Editing a minibinder against a Sphingomonadales VapC toxin

The target is a type II toxin-antitoxin system VapC family toxin from Sphingomonadales.

Target sequence: MIIIDTSTWVDHFRGIDTLLDSPPVQSVRRLLHPFVYGELLLSGLPKNSAVREILQDLQMAPIAEPSEVAAFIEWAGLAGTGVGYVDAHLLVSARMLENGRLLTQDRNLMAQAQRLDMAYQP

Starting binder, a 68-residue minibinder: SKEPEAAGFKTLLVQQGFTTAEEFDALWAEFKKANGNDFTSRQLLRFLAEKLGIPKKIVERMERIYTD

Structure prediction before any mutation:
């Protein structure tokens, strides 16, 4: 199972790349994180219904408690790494999944996901 | 050094009401004295869970999130 970060979804819907259409990504269960969904809504989803239907068909990722994420930020040494608070939530939510991993193209988040053995690298 | 991992457990367990900062620091010092520097996050967590009486379901959730 994988969680996909906000910028990777944005790139997909803008047609910047075909990563999410590739066989390695299509062959794995993809979960939508509720906070990623919130960020996508704030970024201004295209008015056409196809994007909203794609997102609505995805199973939602679990949300960690704020105290669990705060503890993880310290435990994993994420301070000063350039990882955002929503990104920290994505990492913890992936840890809550059986064999959960994070697909991202953000350099700072990728570096931490790799260090934590959580990166999905198709 | 395991100081970041211990800091994370301290933050969680104090915020969830299982311990105080003073009690945690005493348990952490006891664990380090007994185990030196050669231990895993799972070993520290299980020691804390036993000493503080943390419910099994909570321990299993923490082991899922805070493992090396």
């Amino acid at each position: 199972m994988i969680i996909i970060d906000t910028s990777t979804w944005v790139d997909h819907f803008r047609g910047i790349d075909t990563l999410l259409d590739s066989p390695p990504v299509q062959s794995v269960r993809r979960l939508l994180h509720p906070f990623v969904y919130g960020e996508l809504l704030l970024s201004g989803l295209p008015k056409n219904s196809a994007v909203r239907e794609i997102l609505q068909d995805l199973q939602m990722a679990p949300i960690a408690e704020p105290s669990e994420v705060a503890a993880f930020i310290e435990w994993a040494g994420l301070a000063g790494t350039g990882v955002g608070y929503v990104d920290a939530h994505l990492l913890v939510s992936a840890r809550m999944l059986e064999n959960g991993r994070l697909l991202t193209q953000d350099r700072n988040l990728m570096a931490q996901a790799q260090r934590l053995d959580m990166a999905y690298q198709p | 050094s395991k100081e970041p991992e211990a800091a994370g457990f301290k933050t969680l367990l104090v915020q969830q009401g299982f311990t105080t900062a003073e009690e945690f620091d005493a348990l952490w010092a006891e664990f380090k004295k007994a185990n030196g520097n050669d231990f895993t996050s799972r070993q520290l967590l299980r020691f804390l869970a036993e000493k503080l009486g943390i419910p099994k379901k909570i321990v299993e959730r923490m082991e899922r999130i805070y493992t090396d």

All structures and effects on binding described here are computed predictions, not measurements.

The first mutant is S41M. In helix 3 of the binder, S41 hydrogen bonds to the target's W75 and rests against it. Relative to the parent sequence, meaning the best design so far, S41M is predicted to bind worse. The methionine finds no lasting contact, and the binder's F9 also comes off W75. Likely a small hydroxyl suits this spot beside the tryptophan, and a longer side chain gives up the bond without fitting in its place. S41 stays.

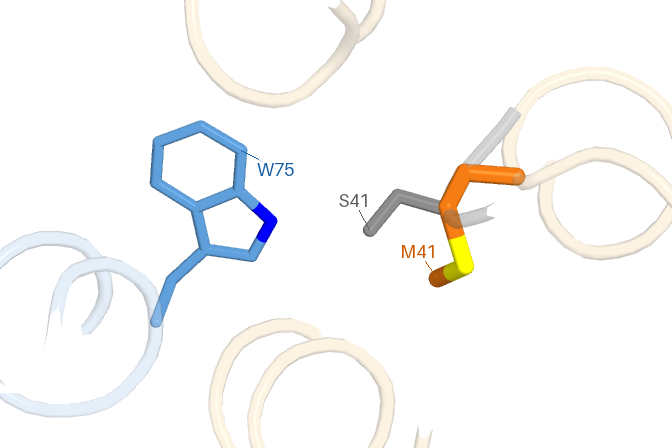
S41M beside target W75, with the old side chain in gray, the new one in orange and target residues in blue. Here and below, any dashes link polar atoms that lie close in one sampled model; only those that persist from model to model count as bonds in the text.

Next is R64E, a charge reversal in binder helix 4, where the arginine lies against target R95 and M96. The change is predicted to be about neutral for binding. The glutamate only grazes those residues, while the binder's R61 shifts its packing from target E68 to M96. An acid near R95 might look attractive, but no salt bridge appears, and the arginine's packing seems dispensable. The parent sequence is unchanged.

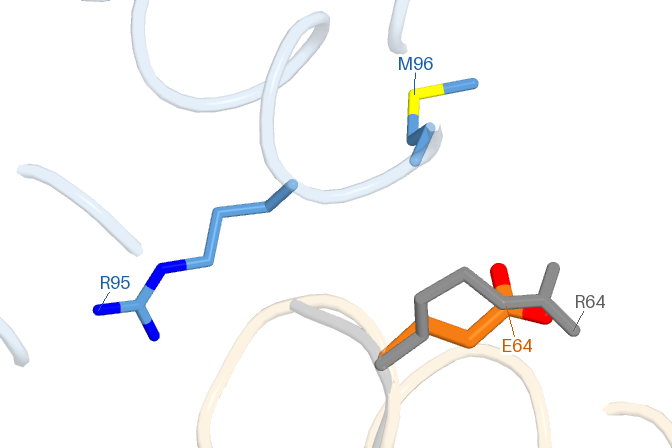
R64E with target R95 and M96.

R61I is in the same helix, replacing an arginine that packs against target E68 and forms a salt bridge with it. In terms of predicted binding, this edit makes the binder far inferior to the parent sequence. The mutant cannot be placed on the target with confidence, so there are no new contacts to read. Isoleucine has neither the reach nor the charge to pair with E68, which suggests that the salt bridge is an anchor. R61 is kept.

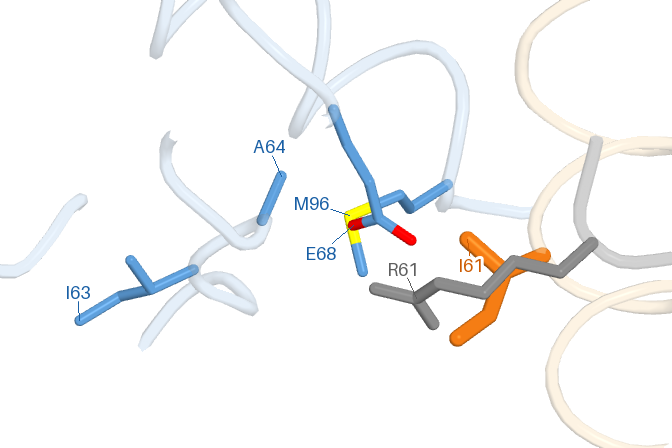
R61I with target I63, A64, E68 and M96.

Y66R edits the loop after binder helix 4. The tyrosine hydrogen bonds to the backbone of target E68 and sits against A71, F72 and W75. The Y66R variant is predicted to be a much weaker binder than the parent sequence, and its position on the target is uncertain. Arginine can donate hydrogen bonds, but a flexible, charged chain is probably a poor substitute for a flat ring among these nonpolar side chains. The edit is dropped.

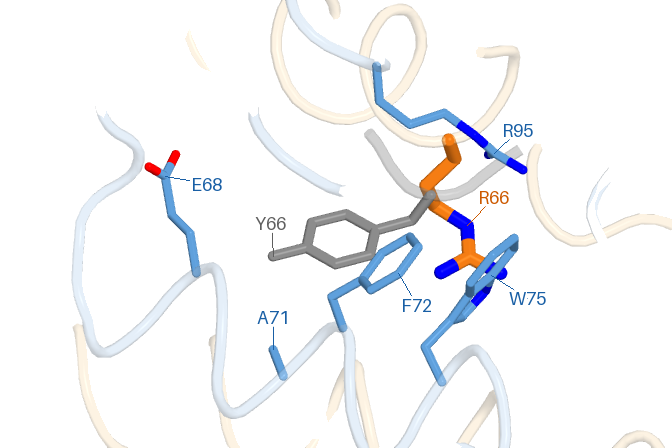
Y66R, overlaid on the parent's pose, with target E68, A71, F72, W75 and R95.

F9W enlarges a ring in binder helix 1 that packs against target W75. Relative to the parent sequence, the model expects it to bind worse. The new tryptophan hardly reaches W75, the binder's S41 stops packing there, and the hydrogen bond from binder T11 to target E74 disappears. My reading is that the bigger ring does not fit the same space and unsettles its neighbors. F9 stays.

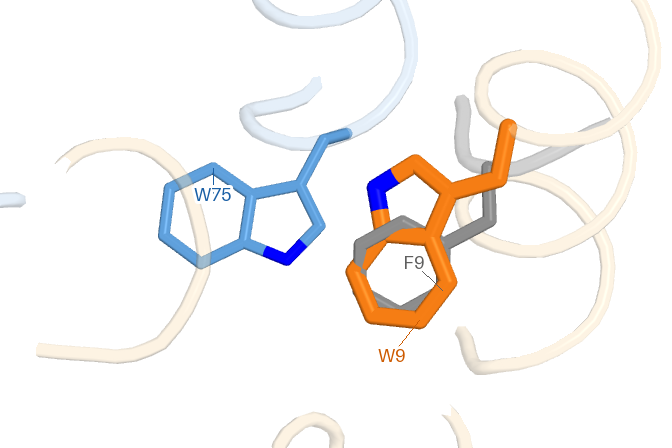
F9W with target W75.

Y66W returns to the binder tyrosine that touches target A71, F72 and W75 and bonds to the E68 backbone. This change is predicted to hurt binding badly, and no reliable bound arrangement emerges. Taken with Y66R, it suggests that neither a hydrogen bond donor nor an aromatic ring is enough in itself. The site probably needs tyrosine's particular size and the placement of its hydroxyl, so Y66 remains.

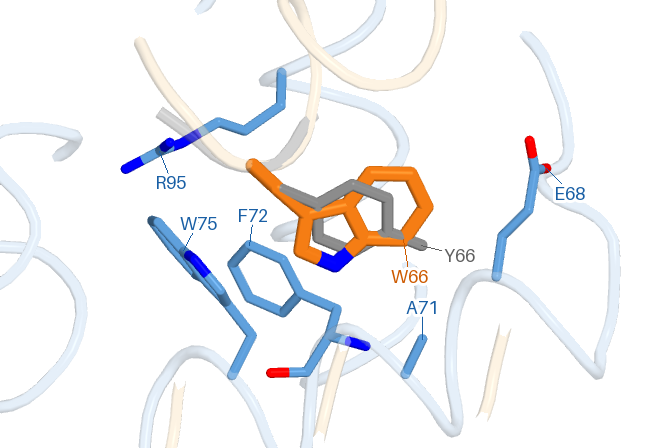
Y66W with target E68, A71, F72, W75 and R95.

T11Q swaps out a threonine in binder helix 1 that hydrogen bonds to target E74. As far as binding goes, the computed result puts this mutant below the parent sequence. The glutamine rests on target A70 and makes no bond to E74. A longer, more flexible polar side chain apparently gives up the old interaction for too little in return. It is not carried forward.

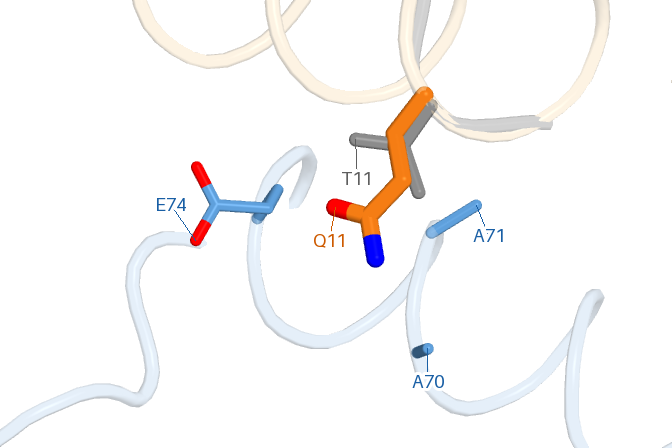
T11Q with target A70, A71 and E74.

A7R is one turn earlier in that helix, where the alanine only brushes target E74. The A7R variant is predicted to be a stronger binder than the parent sequence. The arginine also only brushes E74, so the contacts do not explain the gain. A positive charge near the glutamate may help at a distance. A7R becomes part of the parent sequence.

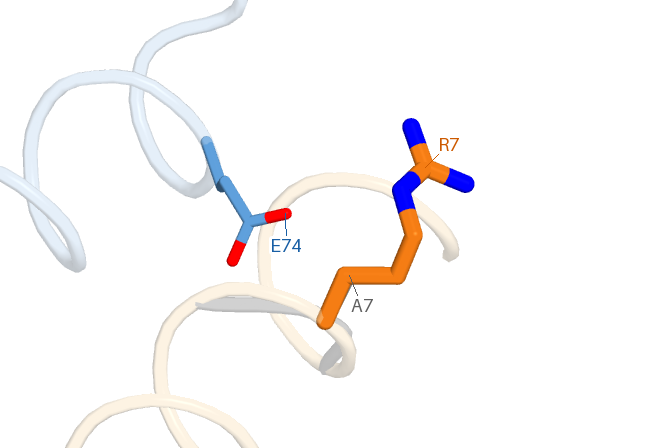
A7R with target E74.

T11I comes next. In the current parent, binder T11 packs against target A71 as well as hydrogen bonding to E74. Relative to that parent, T11I is predicted to bind better. Isoleucine cannot make the bond, but it packs across target A70, A71 and E74. The binder's R7 now forms a salt bridge with E74, and its Q15 settles against target S67. Plausibly a branched, nonpolar side chain covers the small alanines well while the arginine takes over as the glutamate's partner. T11I is kept alongside A7R.

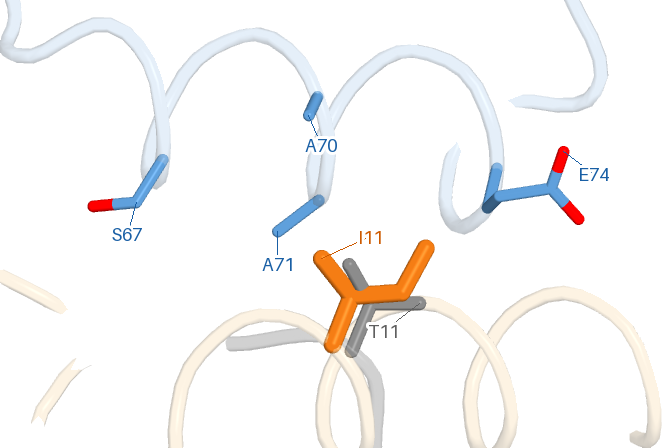
T11I with target S67, A70, A71 and E74.

S41E tries an acid in place of the binder serine that bonds to and packs against target W75. In the prediction, this change hurts binding. The glutamate makes only glancing contact with W75. Since both a longer nonpolar residue and a longer charged one lose the serine's interactions, small size and a well placed hydroxyl are probably what count. The parent keeps S41.

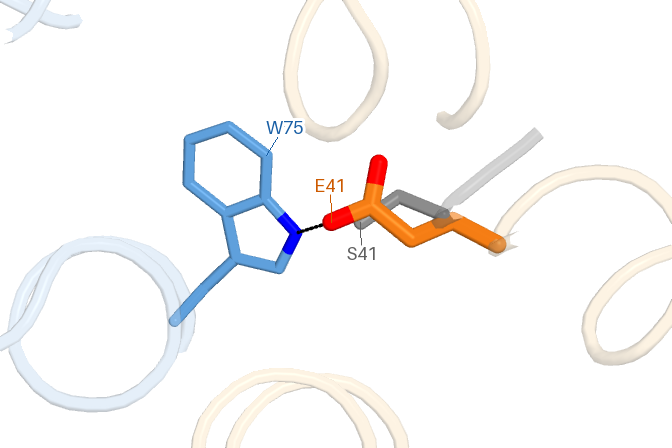
S41E with target W75.

P4R sits near the start of binder helix 1, where the proline is only just in touch with target E74 and W75. For binding the target, the edit is predicted to make the binder superior to the parent sequence. The arginine hydrogen bonds to the backbone of E74 and W75 and lies along the target from E74 through W75 and A76 to G77. Binder R7 also gains packing on E74. This is the end of a target helix, where exposed carbonyls tend to welcome a positive donor, and that likely outweighs having target R115, a like charge, nearby. P4R is carried forward.

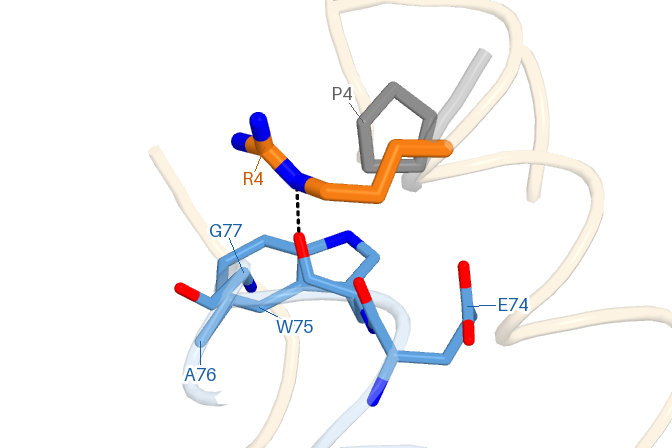
P4R with target E74, W75, A76 and G77.

R64Q revisits the helix 4 arginine of the binder, which in this parent packs against target M96. The R64Q variant is expected to bind about as well as the parent sequence. Glutamine keeps that packing and adds hydrogen bonds to the backbone of target R95 and M96, with no clear payoff. Positive, negative and neutral side chains all fare similarly here, perhaps because the position is exposed enough for water to compete. R64 stays.

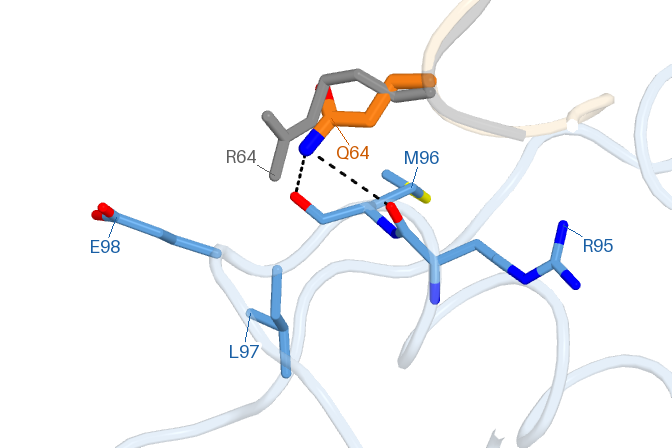
R64Q with target R95, M96, L97 and E98.

E5I replaces a glutamate in binder helix 1 that leans on target W75. Relative to the parent sequence, E5I comes out as the better binder in the model. The isoleucine packs on W75 too, while binder R4 loses its packing on target E74 and A76, and binder R7 loses its packing on E74. The contacts alone would not suggest a gain. A nonpolar side chain is probably a better partner for the tryptophan ring, and removing an acid near E74 may also help. E5I joins the parent sequence.

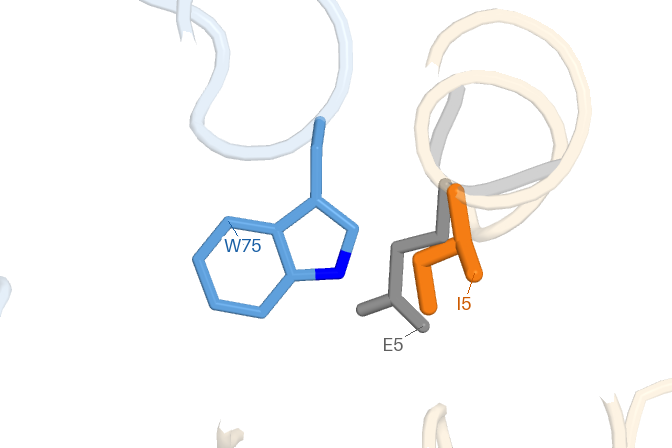
E5I with target W75.

I65Y is in binder helix 4. The isoleucine packs against target F72, V92 and M96, and its backbone hydrogen bonds to R95. The change is predicted to do major harm to binding. The tyrosine touches target E68, W75, V92, R95 and M96 and hydrogen bonds to E68, but the F72 contact and the backbone bond to R95 are gone. Helix 1 of the binder rearranges as well: I11 and L12 leave target A71, I5 trades its packing on W75 for a backbone hydrogen bond, and R4 and R7 regain packing on E74. The ring is likely too large for the isoleucine's hydrophobic niche and shifts the binder, so the new contacts cost more than they bring. I65 stays.

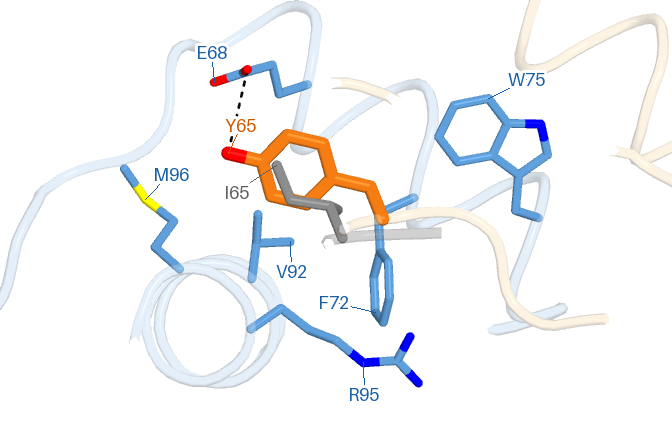
I65Y with target E68, F72, W75, V92, R95 and M96.

L12A trims a leucine in binder helix 1 that covers target E68 and A71. In binding terms, the prediction has it inferior to the parent sequence. The alanine scarcely reaches A71, and the binder's Q16 loses a hydrogen bond to target S67. Leucine's bulk presumably fills the gap between the helices and steadies the nearby contacts. L12 is retained.

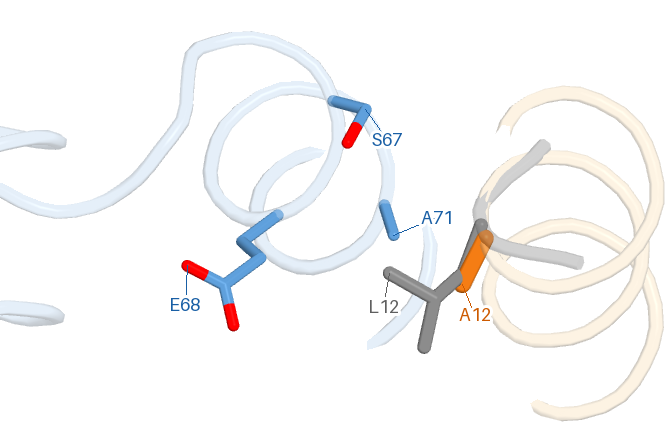
L12A with target S67, E68 and A71.

I11M changes the binder isoleucine that spans target A70, A71 and E74. The I11M variant is a weaker binder than the parent sequence, according to the prediction. Methionine keeps A70 and E74 but misses A71. Glutamine missed A71 too, whereas isoleucine, and threonine in the A7R design, both reach it. That points to branching close to the backbone as useful here, preferably on a nonpolar side chain. I11 stays.

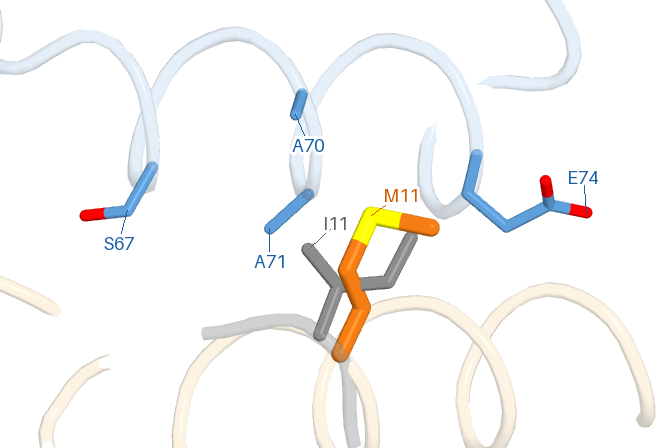
I11M with target S67, A70, A71 and E74.

The best design overall carries P4R, E5I, A7R and T11I, all in helix 1. It is predicted to bind far better than the starting binder, and its interface is modelled with confidence.

Final sequence: SKERIARGFKILLVQQGFTTAEEFDALWAEFKKANGNDFTSRQLLRFLAEKLGIPKKIVERMERIYTD

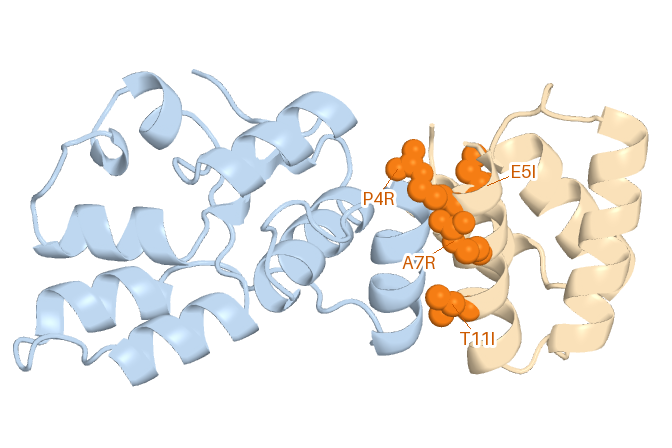
The whole final complex, with the target in pale blue, the binder in pale orange and the side chains that differ from the start as orange spheres.

What the predictions favor on this target is close, well sized packing along the helix from S67 to W75 and on the neighboring V92, R95 and M96. The binder positions that appear to carry the interface are R61, an arginine paired with target E68; I65, a compact hydrophobe against F72, V92 and M96; and Y66, a tyrosine that packs on A71, F72 and W75 while bonding to the E68 backbone. The backbones of binder I65 and T67 add hydrogen bonds to target R95.

Around target W75, the models prefer isoleucine at binder position 5, phenylalanine at 9 and a small serine at 41. Over target A70 and A71, they favor a branched hydrophobe at 11 with leucine beside it at 12. Near target E74 they favor arginine at binder positions 7 and 4, although R4 is not among the firm contacts in the final model. Binder position 64 tolerates each of the polar residues tried.

The predictions argue against larger rings at binder positions 9, 65 and 66, long side chains at 41 and unbranched ones at 11, as well as shrinking L12, putting arginine at 66 or giving up the R61 salt bridge. An added hydrogen bond is not enough by itself, especially when it comes at the cost of packing that already fits.